# A nanobody against a four helix bundle protein

The surface covered by the nanobody was formed by neighbouring helices, a short loop and the ends of the target chain, and it mixed hydrophobic side chains with polar groups. The target was a four helix bundle protein from the Microgenomates group, possibly one domain of a larger protein.

Target sequence: MEFSKEIIRLCKILPKSIITIPLIGQLIRSGTAIGANYIEANDSLGKKDFIHRIKIARKEAKETMYWLKLINEADNKFKEQIEILLKECTELKNILSAIIKNSI

Starting nanobody: EVQLQASGGGFVQPGGSLRLSCAASGSILSLGSVGWFRQAPGKEREFVSAIDLLFTGKSYYADSVKGRFTISRDNSKNTVYLQMNSLRAEDTATYYCAPVYNLRGEVFYDYWGQGTQVTVSS

Predicted starting complex, target first:
């Protein structure tokens, strides 16, 4: 899972402070949850269950974008890396939206 | 709307090889997972193989084709392939590709298009 690995790599190099530690925790949770919910969708019990799981994955993608923006505000020394992940996460959110649209 | 077109069928001798293509009209990532199916005359359509295109890259094969067929993709060409080796007469069928919502081969729609004919005969 390439996006989840990239999130983890970013979190390893981010400075740890009273402000960034909670944001990094949220980023790890939401960023890894995207793939986890997609894996659950691949083992869905029916079309309705699949769509539900994809919607959760998209929610996690939107949340991940939010945490990336807040980390960039708190410490802009990694702006280029954060912007790359923001673009990738936006693409994931858009792909998940397309999957939902194709499922209805 | 992304549409899929199966192609690459033909006539081949037993033991031969053939590669089918499933070309998408747009990004294949927006389909999530894609499966191959086949239907011989007078028989029910059966699941052959599926691949997840977005996260895992995981693939699944029906027991009847496992070890002989390989599913793959080329994202830059928006195409999924089915490499068929060690072909047998019982592989003769019209082959179809379709989006699937799980790797067990369950489809979103009961619409199959024309497919591509594979004939394995001496």
């Amino acid at each position: 899972m390439e996006f989840s690995k990239e999130i983890i790599r970013l979190c390893k190099i981010l400075p740890k402070s009273i402000i960034t530690i909670p944001l990094i925790g949220q980023l790890i949770r939401s960023g890894t949850a995207i793939g986890a919910n997609y894996i659950e969708a691949n083992d869905s019990l029916g079309k309705k269950d699949f769509i539900h799981r994809i919607k959760i994955a998209r929610k996690e993608a939107k949340e991940t974008m939010y945490w990336l923006k807040l980390i960039n505000e708190a410490d802009n020394k990694f702006k280029e890396q954060i912007e790359i992940l923001l673009k990738e996460c936006t693409e994931l959110k858009n792909i998940l939206s397309a999957i939902i649209k194709n499922s209805i | 709307e992304v549409q899929l077109q199966a192609s690459g069928g033909g006539f081949v001798q037993p033991g031969g090889s053939l590669r089918l293509s499933c070309a998408a009209s747009g990004s294949i990532l927006s389909l999530g997972s894609v499966g191959w199916f086949r239907q011989a005359p007078g028989k029910e359509r059966e699941f052959v193989s599926a691949i997840d295109l977005l996260f895992t890259g995981k693939s699944y094969y029906a027991d009847s084709v496992k070890g002989r067929f390989t599913i793959s993709r080329d994202n830059s060409k928006n195409t999924v392939y089915l490499q068929m080796n060690s072909l047998r007469a019982e592989d003769t069928a019209t082959y179809y590709c379709a989006p699937v919502y799980n790797l067990r081969g369950e489809v979103f729609y009961d619409y199959w298009g024309q497919g591509t004919q594979v004939t394995v005969s001496s």

All structures and binding outcomes were computed from models of the interface, and none was measured. Residues are numbered sequentially along each chain, without an antibody numbering scheme. Each trial was made on the current lead, the best design up to that point, and compared with it.

## The three binding loops

At the start, CDR1 lay against the target's last helix, CDR2 gathered around target Tyr38, and CDR3 reached the stretch from target Asp43 to Phe50 and the chain's end.

In trial 1, T56V/N102S was predicted to weaken binding. Binder Thr56 had rested on target Ile39, while binder Asn102 had only grazed target Asn42 and Ser44. The variant could not be placed reliably, and those modest contacts did not explain why.

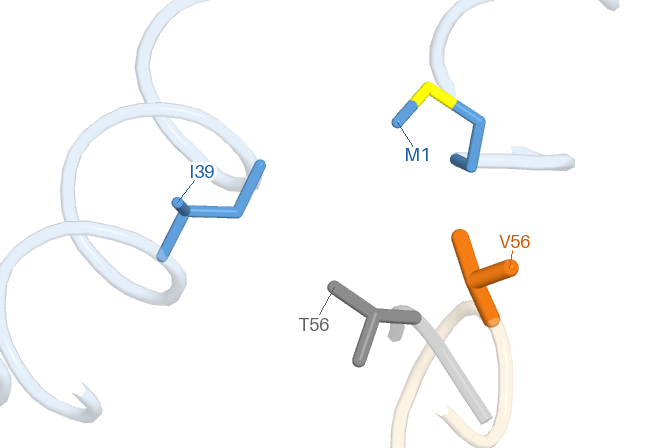
T56V near target Met1 and Ile39, with the old side chain gray, the new one orange and target residues blue. Only one of the repeated predictions is pictured each time, with dashes for its possible hydrogen bonds; only those that persist from model to model count as bonds in the text.

Trial 2, S30E/F55M/Y109R, was predicted to stabilize the complex and became the current lead. Binder Glu30 kept the backbone hydrogen bond to target Asn102 and added packing on target Ala98. Binder Met55 retained target Tyr38 and Leu92 but gave up the phenylalanine's contacts with Met1, Ile34 and Gly35. At binder position 109, the hydrogen bond moved from the backbone of target Asn102 to that of Ile104. No single change could be credited.

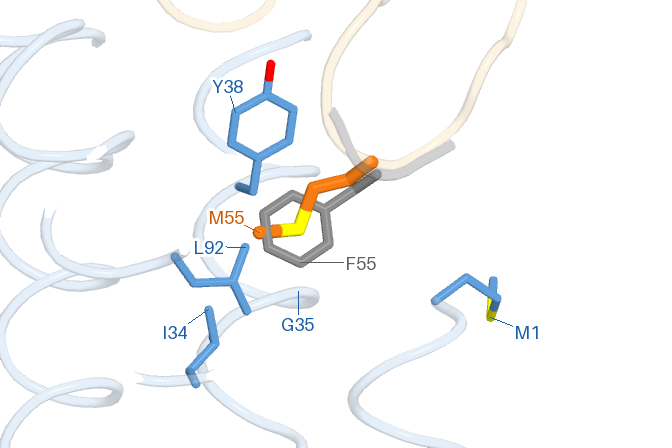
F55M beside target Met1, Ile34, Gly35, Tyr38 and Leu92.

T56H/R104H/R109L, in trial 3, was predicted to be very harmful, and no dependable pose emerged. Binder Thr56 had contributed little, but binder Arg104 had made a salt bridge with target Asp43, and both arginines had bonded to target backbone. A shorter, mostly neutral histidine and a nonpolar leucine were probably poor substitutes.

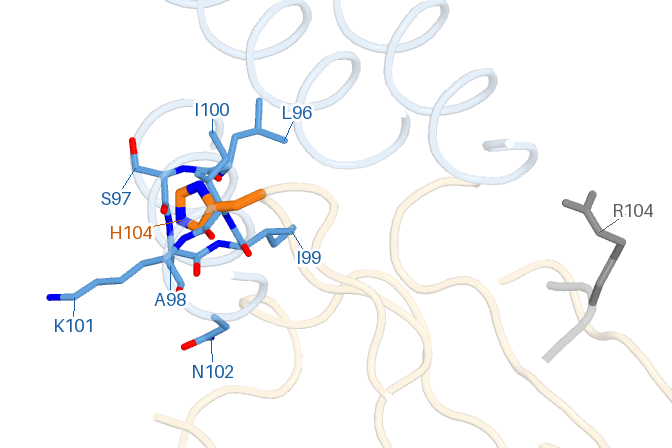
R104H laid onto the earlier design's pose, with target Leu96 through Asn102.

## Around target Tyr38 and Phe50

Trial 4 introduced G32S/D52E, which was predicted to strengthen binding and was carried forward. Binder Ser32 kept glycine's backbone bond to target Tyr38, added a second hydrogen bond to it, and packed on target Phe50 and Ile99. Binder Glu52 engaged Tyr38 as aspartate had. Binder Met55 gained target Gly35, although binder Leu103 lost a backbone bond with target Asn42. Serine plausibly filled a small gap while offering a hydroxyl.

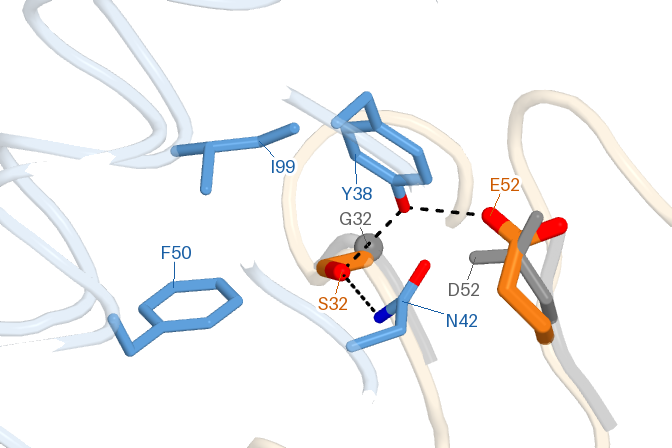
G32S and D52E with target Tyr38, Asn42, Phe50 and Ile99.

In trial 5, E30F/L54I/R104K was predicted to destabilize the complex greatly. Binder Phe30 stayed on target Ala98 without the backbone bond to target Asn102. Binder Ile54 exchanged target Leu92 and Ile95 for Ile99, and binder Leu29 also left Ile95. Binder Lys104 lost both the salt bridge to target Asp43 and the bond to target Ser44, suggesting that positive charge alone could not replace arginine's reach and multiple donors.

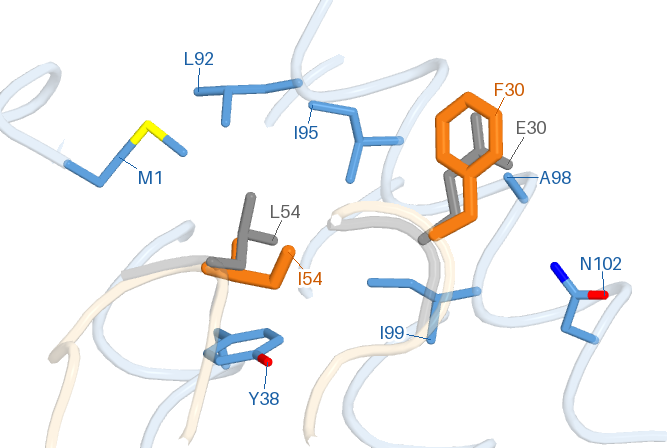
L54I and E30F with target Tyr38, Leu92, Ile95, Ala98, Ile99 and Asn102.

S33L/F108D, in trial 6, was predicted to weaken binding sharply. Binder Leu33 packed on target Asn42, which serine had only brushed. Binder Asp108 formed a salt bridge with target Lys47 but lost phenylalanine's backbone bond to it and its packing on target Phe50 and Ser103. Binder residues 32, 101 and 109 also lost contacts. An exposed ion pair probably could not repay the lost aromatic packing.

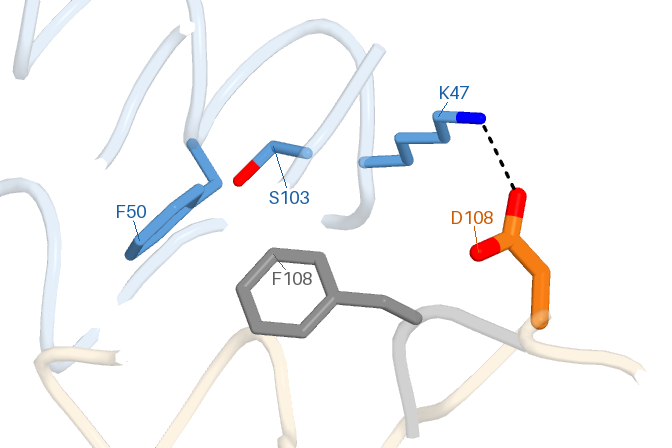
F108D beside target Lys47, Phe50 and Ser103.

Trial 7, S32I/L54I, was predicted to be very harmful and gave no trustworthy pose. Binder Ser32 and Leu54 had both contacted target Tyr38. Isoleucine removed the serine hydroxyl and put branching next to the backbone at both positions, which may have crowded the ring.

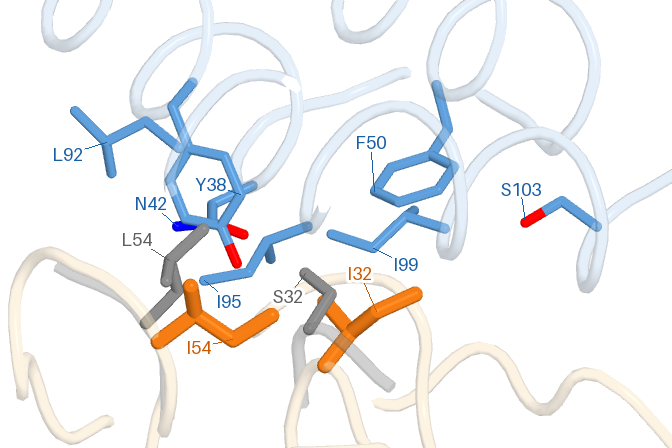
S32I and L54I with target Tyr38, Phe50, Leu92, Ile95 and Ile99.

## The target loop and last helix

R104P/F108P was predicted to destabilize the complex in trial 8. Neither proline held a steady contact, so the links to target Asp43, Ser44, Lys47 and Phe50 from these positions vanished, and binder Tyr101 left target Gly46 and Lys47. Proline lacks a backbone hydrogen donor and may have reshaped CDR3. Binder Val2 and Leu31 picked up target Asn102, evidently without compensating.

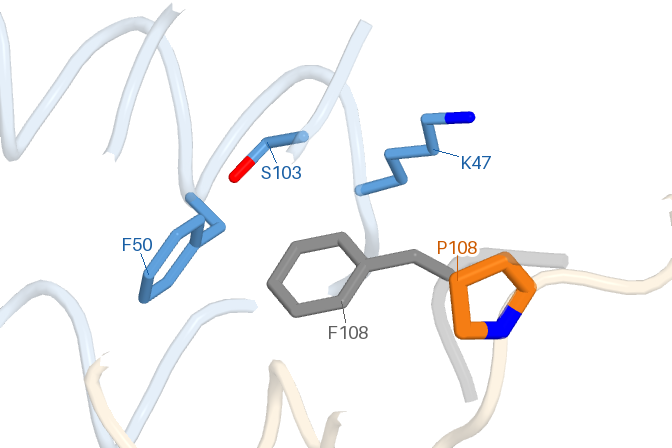
F108P beside target Lys47, Phe50 and Ser103.

Trial 9, L29M/L54M/R109Q, was predicted to weaken binding greatly. Binder Met29 loosened from target Ile95, and binder Met54 traded target Leu92 for Leu96. Binder Met55 also left Leu92, gaining target Met1 and Ile39. Binder Gln109 lost arginine's bonds to the backbone of target Asn102 and Ile104. Staying hydrophobic apparently did not preserve the leucines' fit.

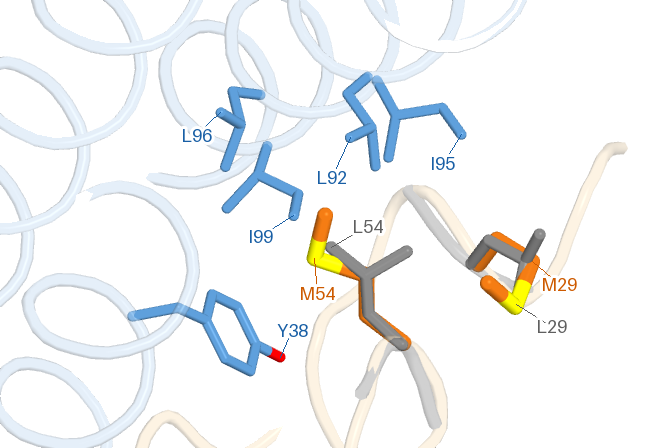
L54M and L29M with target Tyr38, Leu92, Ile95, Leu96 and Ile99.

In trial 10, L29F/N102H was predicted to be strongly destabilizing. Binder Phe29 only skimmed target Ile95, and binder His102 lost the hydrogen bond that asparagine made in the current lead to target Ser44's backbone. Binder Arg104 lost its Ser44 bond too, and binder residues 32 and 109 shed contacts. The bulkier rings may have displaced their loops.

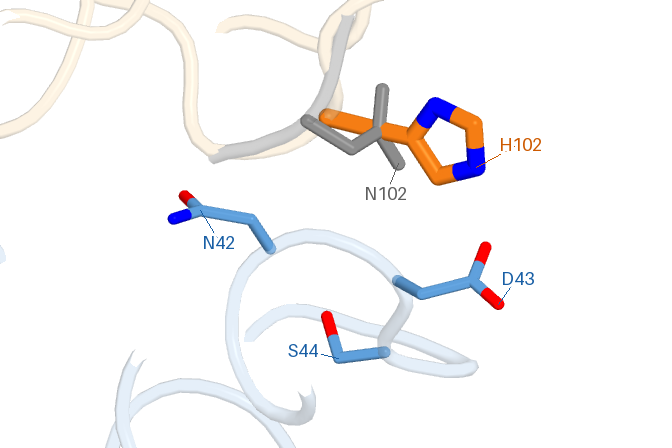
N102H beside target Asn42, Asp43 and Ser44.

M55I/Y101F/F108I, in trial 11, was predicted to be harmful. Binder Phe101 kept tyrosine's packing on target Gly46, Lys47 and Phe50. Binder Ile55, however, retained only target Tyr38, and binder Leu54 also lost target Leu92. Binder Ile108 kept the backbone bond to Lys47 but no longer packed on it or Phe50. The shorter reach of the isoleucines was the likelier cost.

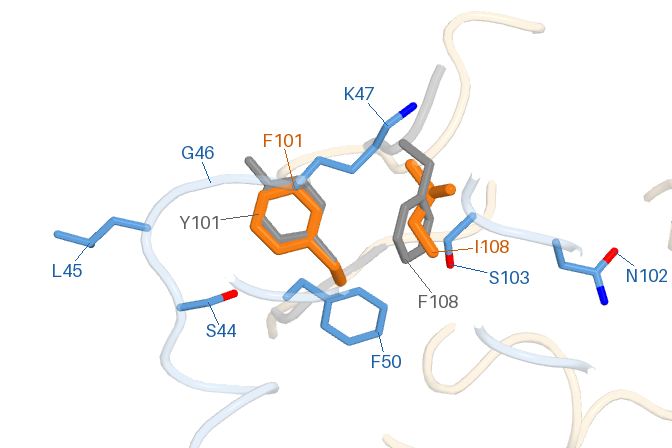
Y101F and F108I with target Gly46, Lys47, Phe50 and Ser103.

## The centre of the interface and its edges

Trial 12, S32R/L54V, was predicted to destabilize the complex severely, leaving the pose uncertain. Arginine was probably too large for binder Ser32's space among target Tyr38, Phe50 and Ile99. Valine may have been too short to span target Tyr38, Leu92 and Ile95 as binder Leu54 had.

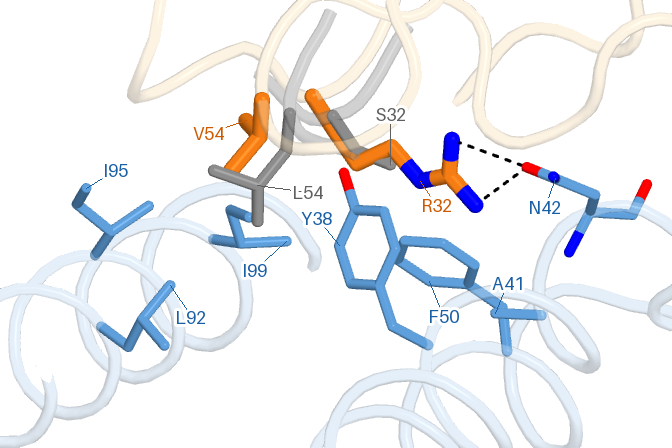
S32R and L54V with target Tyr38, Phe50, Leu92, Ile95 and Ile99.

E52L/Y101T was predicted to be very harmful in trial 13, again without a reliable pose. Leucine could not supply binder Glu52's hydrogen bond to target Tyr38, and threonine lacked the ring that binder Tyr101 had laid across target Gly46, Lys47 and Phe50. Either loss could have mattered.

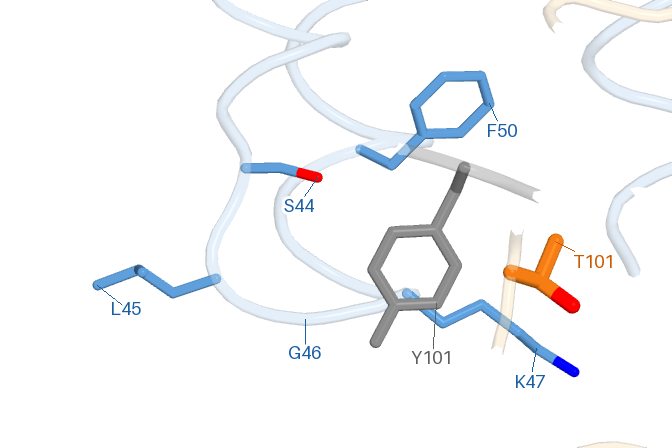
Y101T laid onto the earlier design's pose, with target Ser44 through Lys47 and Phe50.

Trial 14 restored two starting residues with E30S/S32G and was predicted to weaken binding. Binder Ser30 kept its contacts and even added a hydrogen bond to target Asn102. Binder Gly32 retained only its backbone bond to target Tyr38, losing Phe50 and Ile99, while binder Met55 left target Gly35. This supported a role for Ser32 without isolating it.

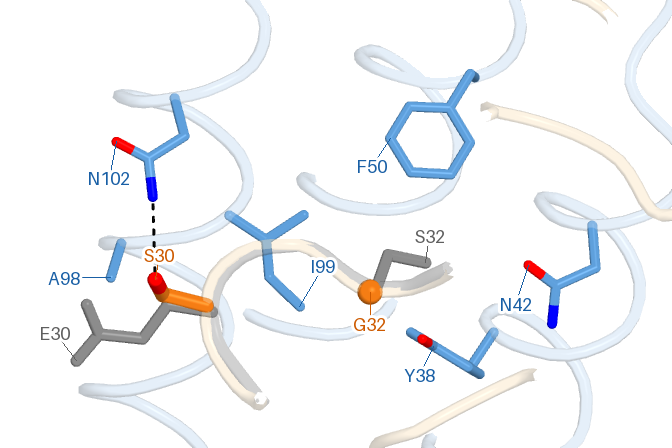
E30S and S32G with target Tyr38, Phe50, Ala98, Ile99 and Asn102.

In trial 15, L103T/E106Y was predicted to destabilize the complex. Binder position 103 grazed target Asn42 before and after, and binder Tyr106 lost glutamate's faint contact with target Leu45. Binder Asn102 gained packing on Asn42, but binder Leu29, Ser32 and Arg109 each lost a contact, suggesting an indirect effect on the pose.

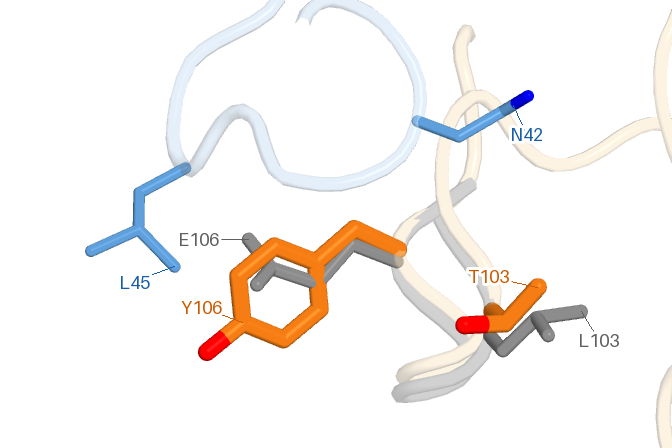
L103T and E106Y near target Asn42 and Leu45.

E52D/F108V, in trial 16, was predicted to weaken binding markedly. Binder Asp52 preserved the contacts with target Tyr38. Binder Val108, like isoleucine earlier, kept the backbone bond to target Lys47 but lost packing on it and Phe50, again pointing to the missing ring. Binder Val2 and Tyr101 gained hydrogen bonds, while binder Arg109 lost one.

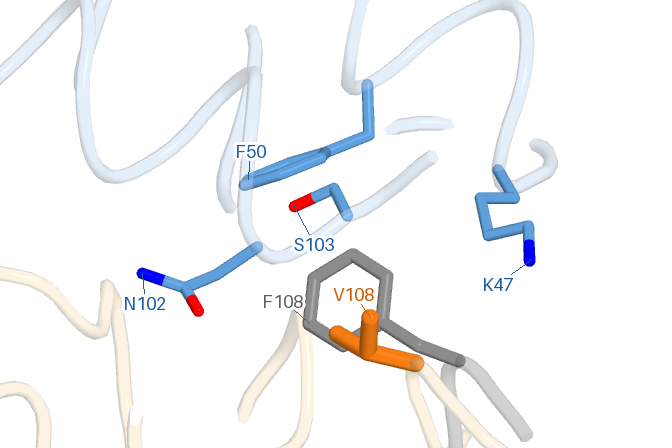
F108V beside target Lys47, Phe50, Asn102 and Ser103.

Trial 17, L31F/E52D/R109A, was predicted to be very harmful. Binder Asp52 bonded to target Asn42 as well as Tyr38, but binder Phe31 lost leucine's light contacts, and binder Ala109 lost arginine's backbone partners. Binder Leu54 and Met55 both left target Leu92. Extra hydrogen bonds from binder Asp52 and Glu30 apparently did not offset these losses.

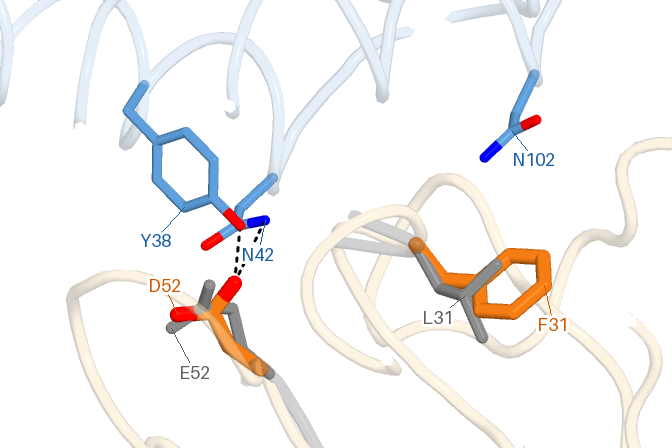
E52D and L31F with target Tyr38, Asn42 and Asn102.

In trial 18, S32T/R109F was predicted to destabilize the complex substantially. Binder Thr32 packed on target Tyr38, Phe50 and Ile99 but lost both hydrogen bonds, so even one added methyl may have been too much. Binder Phe109 packed on target Ile104 in place of bonding to the backbone. Binder Leu29 and Leu54 lost target Ile95 and Leu92, respectively.

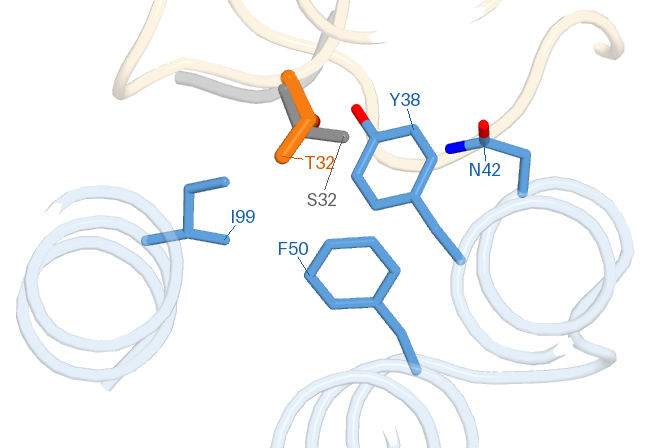
S32T with target Tyr38, Asn42, Phe50 and Ile99.

## The resulting interface

The best design came from trial 4 and carried S30E/G32S/D52E/F55M/Y109R. It was predicted to bind far more strongly than the starting nanobody, with moderate confidence in the modelled interface.

Final nanobody: EVQLQASGGGFVQPGGSLRLSCAASGSILELSSVGWFRQAPGKEREFVSAIELLMTGKSYYADSVKGRFTISRDNSKNTVYLQMNSLRAEDTATYYCAPVYNLRGEVFRDYWGQGTQVTVSS

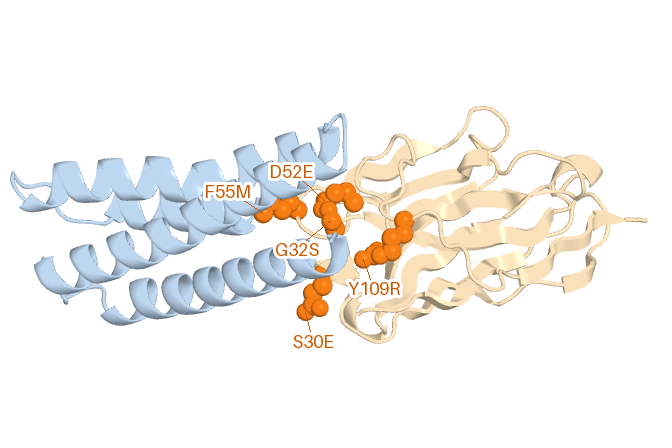
The final complex, with the target pale blue, the binder pale orange and side chains that differ from the start as orange spheres.

Because changes came in groups, the preferences at individual positions remained inferences. Around target Tyr38, the predictions favored a small hydroxyl side chain at binder position 32 and a hydrogen bond acceptor, glutamate, at 52. On the hydrophobic patch around target Leu92 and Ile95, they favored leucines at binder positions 29 and 54 and a flexible methionine at 55, with Glu30 alongside on target Ala98.

Against target Lys47 and Phe50, the predictions favored aromatic rings at binder positions 101 and 108. They also favored binder Asn102 and Arg104 for the polar groups of target Asp43 and Ser44, and binder Arg109 for the backbone at the target's end. They disfavored designs with anything larger than serine at 32, branching next to the backbone at 54, loss of either ring, or replacement of either arginine, even when new contacts appeared elsewhere.